Designing an antibody Fv against S-adenosylmethionine tRNA ribosyltransferase

How does a binder cover a surface that is positive in one place, negative in another and nonpolar in between? That is the problem posed by this site on S-adenosylmethionine tRNA ribosyltransferase from Alphaproteobacteria, where helices and loops present lysine and arginine, acidic side chains and small hydrophobic patches.

Target sequence: MTEAKDLRGQLRAEILALTAARGPGKSICPSEAARAVRPEDWNRFMTETRRVAVQMAEAGEIEILRKGKPIAPDEVRGVIRLRRPVTGL

Starting Fv: VH: QITLKESGPTLVKPTQTLTLTCTVSGFSLTKSLVNWIRQPPGKALEWLGVIFINGFARYNAAFMSRLTITKDNSKNQVVLTMNNMDPVDTATYYCARKGVNSFSDNFDYWGQGTLVTVSS VL: DIQMTQSPSSLSASVGDRVTITCKASQDLLIDVAWYQQKPGKAPKLLIYDSDDRETGVPDRFSGSGYGTDFTFTISSLQPEDIATYFCQQTYFRPYTFGQGTKLEIK

This is the structural model for those sequences.
């Protein structure tokens, strides 16, 4: 139980760090966060990484993009990218 | 202090449209998610939908053809509209806030609920 | 939709008894379960989230446990004010779904 809570927190922190470092208007792949947290088995945690990204988008912390356009937080299908909100401070 | 309060008609005839307003206080709709949940008498709770911070809504597929959720951030109001009401839609309707201490969606504050009866 | 099957449907116990209620999920939820207390004519009150975390202000006689598909809610020493219906909720995927409830009465 503690491991699941730790993983979610680590993924959120990493998504925030990577999107900040990438800079305004630019995006990351969710796998970049998963690889940073779990370098040896990151692909096994991609479902959880996408769930974390959805929760962050619902809270307004990031935007989820598909084909370069923002989508609703839980319309995640296919290849997506993550970024800081464009209208942010 | 955080509060949510449902308001609207308590009696609706079959085929009519139900409109309920959830008025919130003590938190901002620009920072918190509000959900609609209902409870038919003596039955389990049913999640109806959520409105996101950015104004998009998501609905339970069982209701999505006749359900609309909107909000007005400046008025602290979330509005549920449900078309084509039927006697089986008789229930207590709640609005509830997504919990702040969990990553997953539990509901930490609920309105008192409003019983909506659908009958001729 | 994820089904939450709660047991028992009703329960009678004495003040001071240990009470246990279970929920089984139709798929793996990891830890994504919450538990609510609902008294007649009132809205549900959140007691437990993330399987075993107690909400602020909830007495420590209320606890939760479980992982995957099997979840347990426990009242360690039943008090008269604990007469209520108790529900589990999966918090994993929309639509969020609830157990049918356990009505708890005092003998």
């Amino acid at each position: 139980m503690t491991e699941a809570k730790d993983l979610r927190g680590q993924l959120r922190a990493e998504i925030l760090a990577l999107t900040a470092a990438r800079g305004p208007g630019k995006s990351i792949c969710p796998s970049e966060a998963a690889r940073a947290v779990r370098p040896e088995d990151w692909n096994r945690f991609m479902t959880e990484t996408r769930r974390v990204a959805v929760q962050m988008a619902e809270a307004g912390e990031i935007e989820i993009l598909r084909k370069g356009k923002p989508i609703a937080p839980d319309e995640v299908r296919g290849v997506i990218r993550l970024r800081r909100p464009v209208t942010g401070l | 202090q955080i509060t949510l309060k449902e308001s609207g008609p308590t009696l609706v005839k079959p085929t009519q449209t139900l409109t309920l307003t959830c008025t919130v206080s003590g938190f901002s709709l620009t920072k918190s998610l509000v959900n609609w949940i209902r409870q038919p008498p003596g039955k389990a709770l049913e999640w109806l939908g959520v409105i996101f911070i950015n104004g998009f809504a998501r609905y339970n597929a069982a209701f999505m053809s006749r359900l609309t959720i909107t909000k007005d951030n400046s008025k602290n109001q979330v509005v549920l509209t449900m078309n084509n009401m039927d006697p089986v839609d008789t229930a207590t309707y709640y609005c509830a806030r997504k919990g702040v201490n969990s990553f997953s969606d539990n509901f930490d504050y609920w309105g008192q609920g409003t019983l909506v009866t659908v009958s001729s | 939709d994820i089904q939450m099957t709660q047991s028992p449907s009703s329960l009678s116990a004495s003040v001071g008894d240990r009470v246990t209620i279970t929920c089984k999920a139709s798929q793996d939820l990891l830890i994504d379960v919450a538990w609510y207390q609902q008294k007649p004519g009132k809205a549900p009150k959140l007691l437990i989230y993330d399987s075993d975390d107690r909400e602020t202000g909830v007495p420590d006689r209320f606890s939760g446990s479980g992982y995957g598909t099997d979840f347990t809610f426990t009242i360690s020493s039943l008090q008269p004010e604990d007469i209520a219906t108790y529900f589990c909720q999966q918090t994993y995927f929309r639509p969020y779904t609830f157990g049918q409830g356990t009505k708890l009465e005092i003998k």

Every structure and binding change here is a computational prediction, not an experimental observation. Binder residues carry H: for the heavy chain or L: for the light chain, and target residues have no prefix. Numbering is sequential along each chain and follows no antibody scheme.

In the starting design, which is the first running best, L:D32 forms salt bridges with R8 and R51, while L:D52 and L:D53 pair with K5. On the acidic side, L:R94 pairs with E58, and H:R58 with D74 and E75. Hydrophobic side chains from both chains rest on the surrounding surface.

1. Q: In which direction does H:K98T push binding? A: Sharply downward, by prediction. H:K98, in CDR-H3, only grazes Q55, yet with threonine the Fv cannot be placed reliably on the target. So slight a contact does not explain the loss, though the lysine may help shape its loop. The starting design remains the running best.

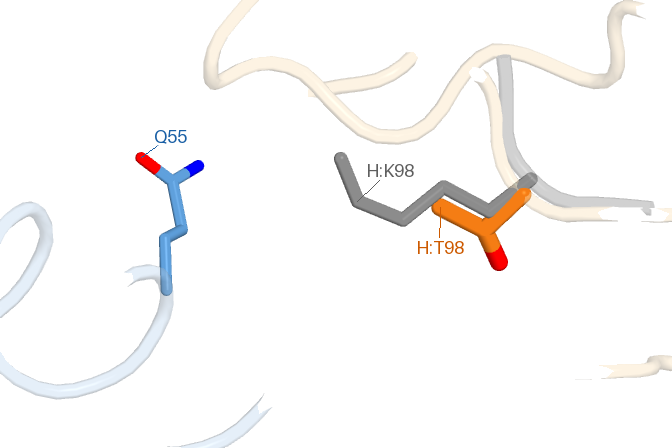
H:K98T beside Q55, with the old side chain gray, the new one orange and the target in blue. These views use one predicted model apiece and draw its polar contacts as dashes; the text goes by what most predictions agree on, which may be fewer bonds.

2. Q: How would H:I53V, L:L29K and L:R94K together change the binder's engagement with the target? A: They greatly weaken predicted engagement. Beforehand, H:I53 rests on A59, L:R94 pairs with E58, and L:L29 in CDR-L1 has no lasting target contact. The new design has no dependable bound structure, and the loss cannot be assigned to any one substitution. The set is dropped.

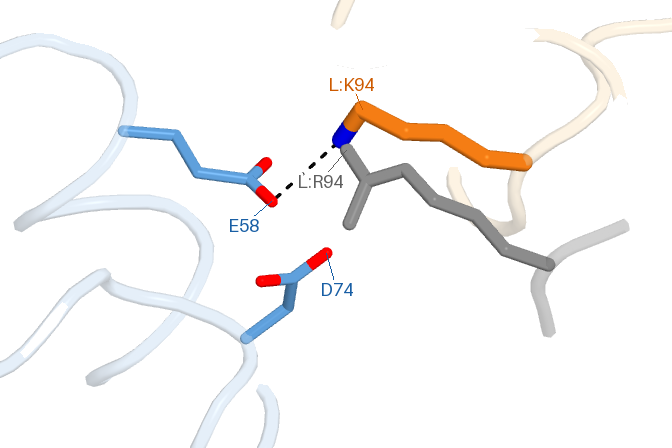
L:R94K with target residues E58 and D74.

3. Q: What happens to binding if we go with H:F52G and L:Y92L? A: It is predicted to get weaker. H:F52 in CDR-H2 lies against E58, P73 and D74, while L:Y92 in CDR-L3 leans on R51 and hydrogen-bonds to it through the binder's backbone. Losing the rings plausibly removes useful packing surface, but the new arrangement is uncertain and the effects cannot be separated. Neither substitution is kept.

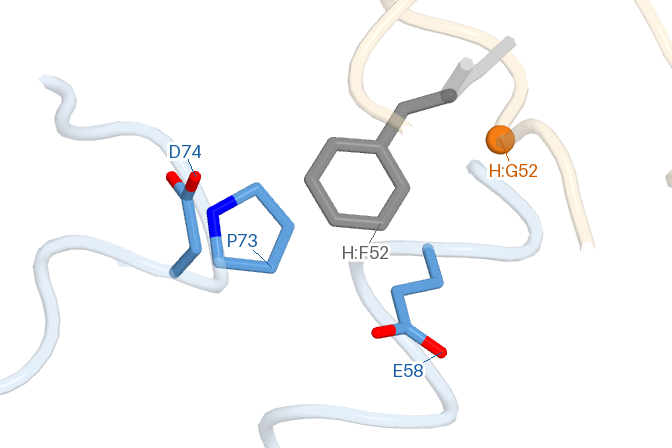
H:F52G with target residues E58, P73 and D74.

4. Q: In which direction does L:I31F push binding? A: Upward, in the prediction. The CDR-L1 isoleucine touches M1 and K5, and phenylalanine also reaches A4 and R8. Its broad ring probably suits the alanine methyl group and the hydrocarbon stems of lysine and arginine. Elsewhere, the backbone of L:D50 gains a hydrogen bond to K5, and H:F52 loses touch with D74. This design becomes the running best.

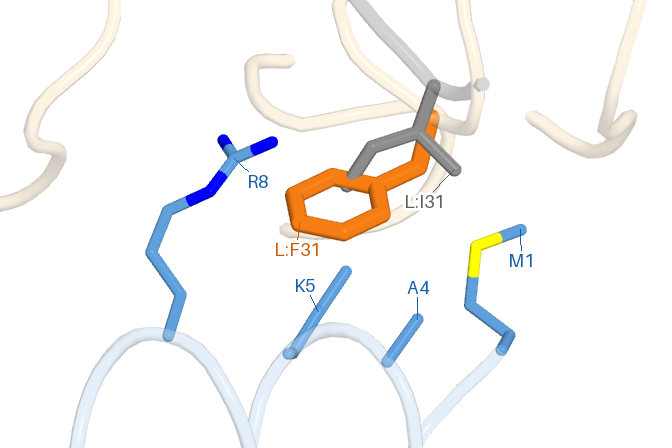
L:I31F with target residues M1, A4, K5 and R8.

5. Q: How would L:D50E change engagement with the target? A: It leaves modelled engagement about the same. This CDR-L2 position hydrogen-bonds to K5 through its own backbone with either residue. Lengthening the side chain preserves both that bond and the negative charge, which may be why little changes. The running best keeps L:D50.

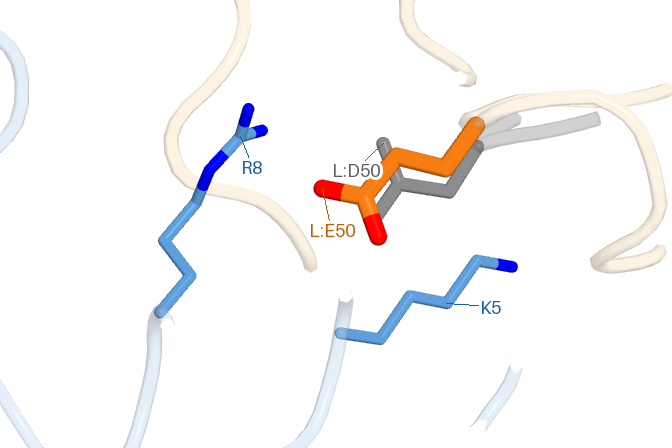
L:D50E with target residues K5 and R8.

6. Q: What happens to binding if we go with L:D52N? A: Nothing really; predicted binding is roughly unchanged. The CDR-L2 aspartate sits against M1 and forms a salt bridge with K5. Asparagine, similar in shape but neutral, keeps the M1 contact and hydrogen-bonds to K5. A polar partner seems sufficient here, even without a charge. L:D52 stays.

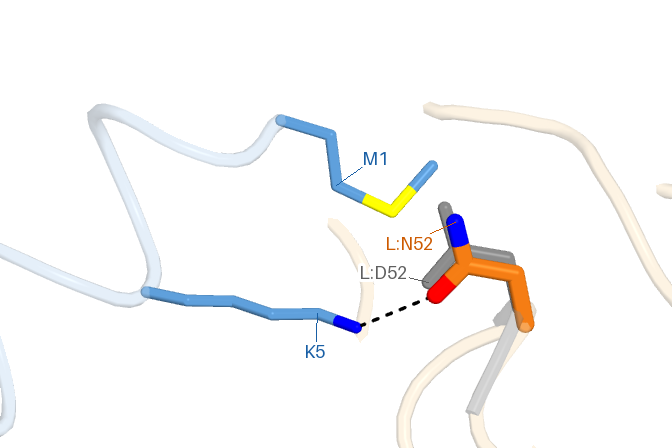
L:D52N with target residues M1 and K5.

7. Q: In which direction does L:D52M push binding? A: Steeply downward, as computed. Methionine replaces the aspartate that meets M1 and K5, and no trustworthy bound arrangement emerges. Since asparagine is tolerated, lost charge alone is an unlikely cause. More probably, the position needs a short side chain with an oxygen to offer K5. The substitution is discarded.

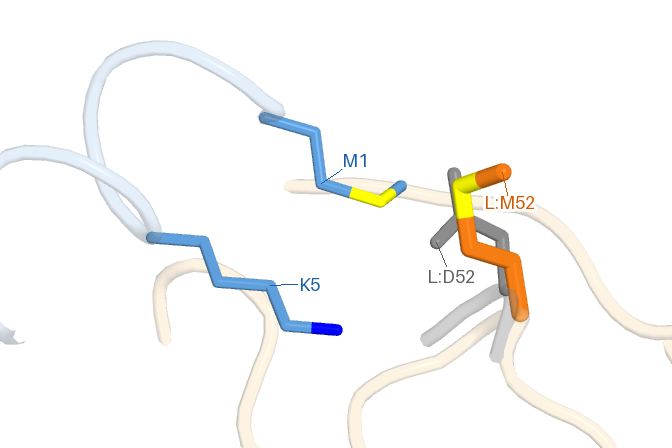
L:D52M with target residues M1 and K5.

8. Q: How would H:F52M change the binder's engagement? A: Predicted engagement holds about steady. Phenylalanine lies against E58 in the running best, and methionine does the same. This suggests that nonpolar bulk serves here whether or not it is aromatic. H:F52 is retained.

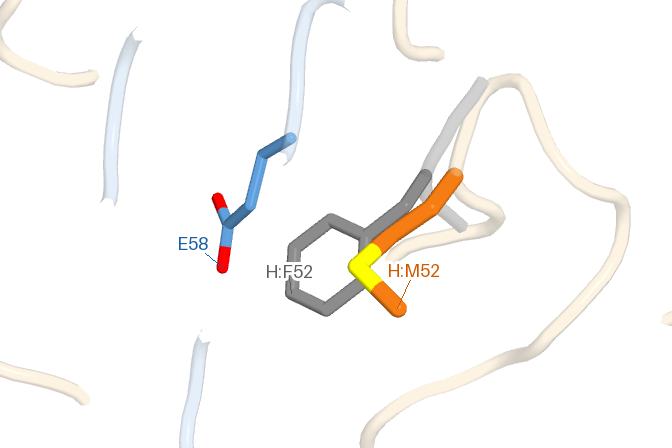
H:F52M with target residue E58.

9. Q: What happens to binding if we go with L:F31V and L:D32M? A: It is expected to get much weaker. Valine is much smaller than the ring that covers M1, A4, K5 and R8, and methionine cannot reproduce the salt bridges to R8 and R51. Either loss could matter, and the new complex is too uncertain to show which does. Both substitutions are dropped.

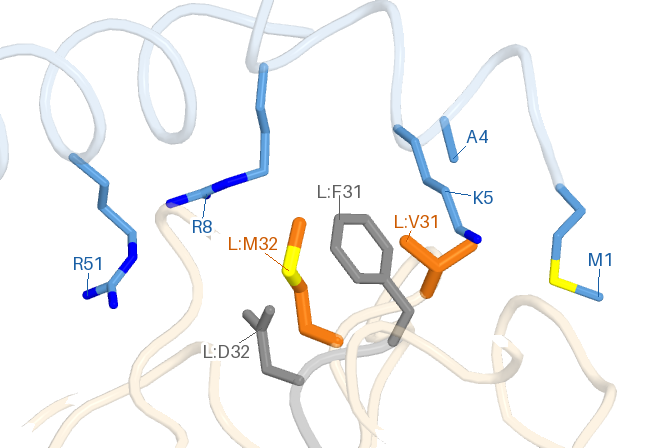
L:F31V and L:D32M with target residues M1, A4, K5, R8 and R51.

10. Q: In which direction does H:F103R push binding? A: Nowhere much; the prediction stays put. The CDR-H3 phenylalanine nestles against R8, V52 and Q55. Arginine instead lies along K5 and makes a hydrogen bond from its backbone to R8. These new contacts may offset the lost packing and the cost of bringing a positive charge near K5. The running best is unchanged.

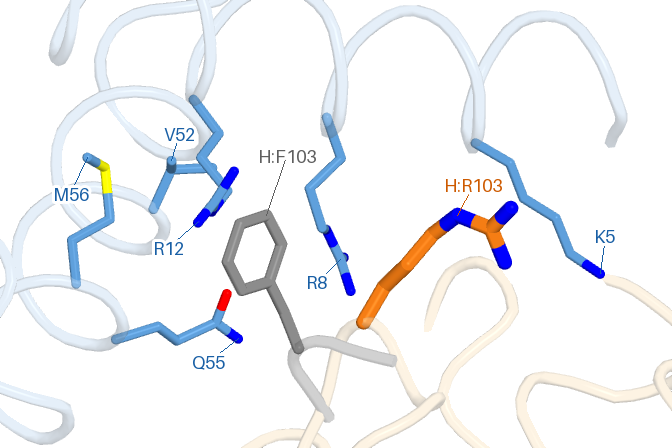
H:F103R with target residues K5, R8, R12, V52, Q55 and M56.

11. Q: How would H:F103D change engagement with the target? A: It weakens predicted engagement. The ring's packing against R8, V52 and Q55 gives way to glancing contact with R12 and Q55. An acid might look attractive near target arginines, but this one forms no salt bridge. It probably lacks the reach and hydrocarbon surface that phenylalanine and arginine both supply, and it is not kept.

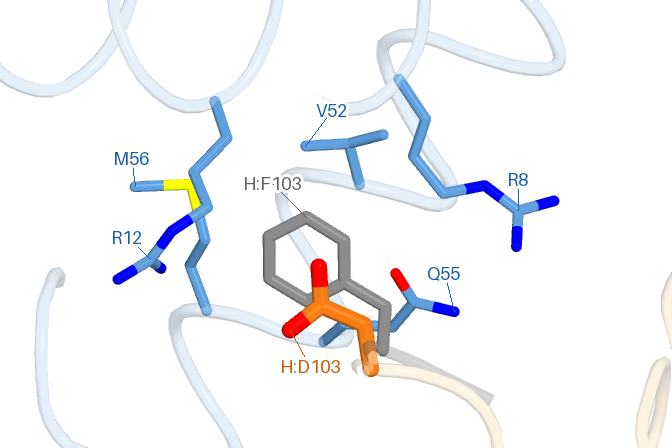
H:F103D with target residues R8, R12, V52, Q55 and M56.

12. Q: What happens to binding if we go with H:I53V alone? A: It improves in the prediction. Isoleucine in CDR-H2 touches A59. Valine touches both A59 and G60 and forms a backbone-to-backbone hydrogen bond with E58, while H:L33 also gains contact with A59. The smaller side chain may let the loop settle closer. This becomes the running best, although the same substitution is part of design 2: a group's outcome need not apply to each member.

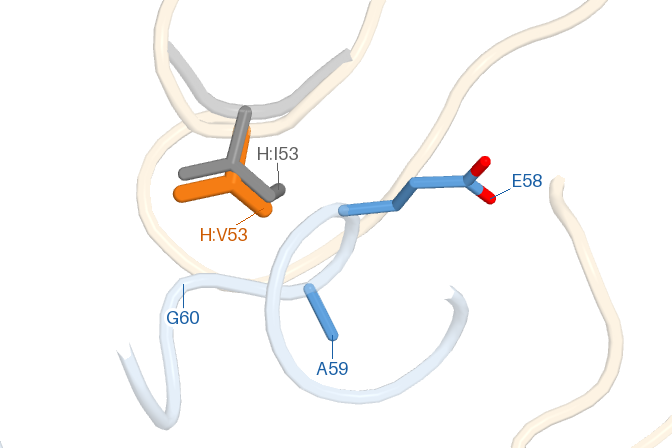
H:I53V with target residues E58, A59 and G60.

13. Q: In which direction do H:L33I and H:F103L push binding? A: Upward, as modelled. In CDR-H1, H:I33 keeps leucine's contacts with E58 and A59. H:L103 keeps the ring's contacts with R8, V52 and Q55, adds R12, and hydrogen-bonds to Q55 from its backbone. Elsewhere, L:Y67 reaches A4 and L:R94 gains a salt bridge with D74. Leucine may fit these helical residues more snugly than a flat ring, but neither substitution is tested alone. Both enter the running best.

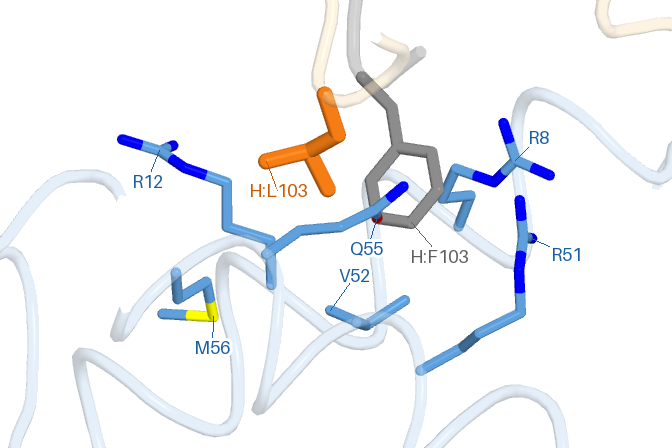
H:F103L with target residues R8, R12, R51, V52, Q55 and M56.

14. Q: How would L:D32K change the binder's engagement? A: It weakens computed engagement severely. Aspartate pairs with R8 and R51, whereas lysine loses those salt bridges and presses a positive charge close to R8. The hydrogen bond from L:Y92 to R51 no longer uses the binder's backbone, H:L103 loses R8, and L:R94 loses D74. Charge reversal appears to unsettle the interface well beyond CDR-L1. L:D32 stays.

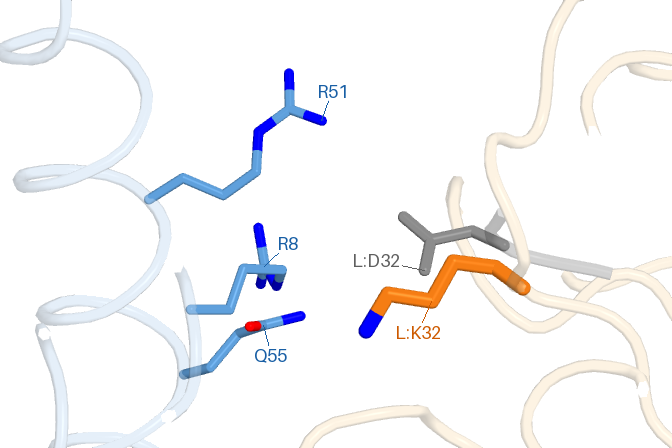
L:D32K with target residues R8, R51 and Q55.

15. Q: What happens to binding if we go with H:F56Y? A: Very little, according to the prediction. Either ring at this CDR-H2 position rests on A72, and the added hydroxyl appears to find no partner on the target. The running best keeps H:F56.

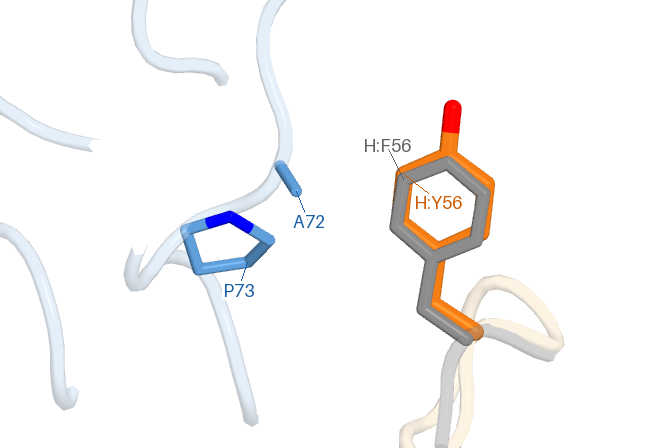
H:F56Y with target residues A72 and P73.

16. Q: In which direction do H:I33N, H:N54R and L:R94K push binding? A: Upward, by prediction. H:N33 trades packing against E58 and A59 for a hydrogen bond to the backbone of E58. Where H:N54 only brushes P73, H:R54 lies against E63, forms a salt bridge with it and hydrogen-bonds to the backbone of V86. L:K94 keeps the salt bridge to E58 but gives up D74. Meanwhile, H:F56 gains P73, H:V53 loses its E58 hydrogen bond and A59 contact, and H:L103 loses V52. The new polar contacts plausibly outweigh the losses, though no single substitution can take the credit. All three are carried forward.

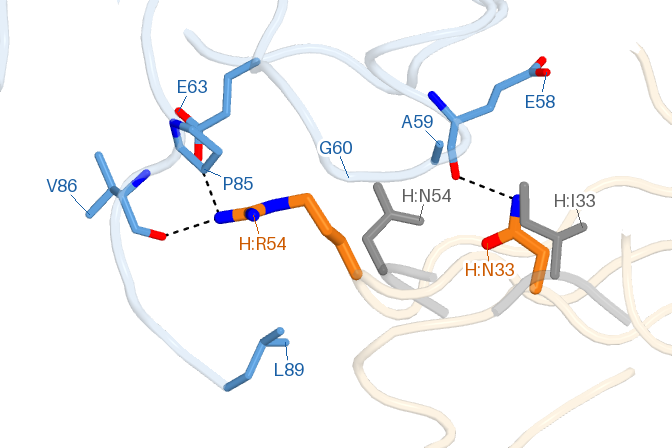
H:N54R and H:I33N with target residues including E58, A59, E63 and V86.

Design 16 is the best overall. It is predicted to bind far better than the start, and its interface is modelled with confidence. Relative to the start, it carries H:L33N, H:I53V, H:N54R, H:F103L, L:I31F and L:R94K.

Final Fv: VH: QITLKESGPTLVKPTQTLTLTCTVSGFSLTKSNVNWIRQPPGKALEWLGVIFVRGFARYNAAFMSRLTITKDNSKNQVVLTMNNMDPVDTATYYCARKGVNSLSDNFDYWGQGTLVTVSS VL: DIQMTQSPSSLSASVGDRVTITCKASQDLLFDVAWYQQKPGKAPKLLIYDSDDRETGVPDRFSGSGYGTDFTFTISSLQPEDIATYFCQQTYFKPYTFGQGTKLEIK

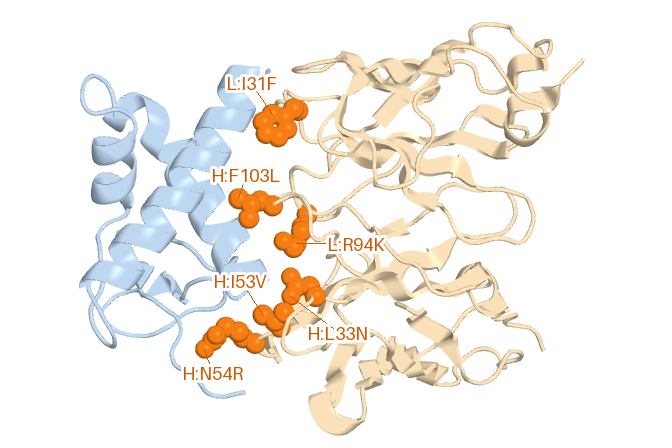
The whole final complex, with the target pale blue, the binder pale orange and the side chains that differ from the start as orange spheres.

What, then, does this target want? On its basic helices, the predictions favor short polar groups alongside nonpolar cover. That means an acid at L:32 for R8 and R51, aspartate or asparagine at L:52 for K5, and an aromatic ring at L:31 across M1, A4, K5 and R8. At H:103 they favor a side chain with enough hydrocarbon to pack, such as leucine. L:D53, L:Y67 and L:Y92 also contact this region, though none is varied alone.

On the acidic side, the predictions favor nonpolar bulk at H:52, valine over isoleucine at H:53, and either ring tried at H:56. The best design combines these with a hydrogen bond from H:N33 to the backbone of E58 and with positive side chains at L:94, H:54 and H:58, which face E58, E63 and D74 respectively.

The predictions argue against a positive charge at L:32, methionine at L:52, aspartate at H:103 and threonine at H:98. They also disfavor removing the rings at H:52 and L:92 together, or giving up both the ring at L:31 and the acid at L:32. L:L29K is suspect because its companions in design 2 both appear in the best design, though it is never tested alone. Along with H:K98T, it suggests caution even at positions that make little or no contact with the target.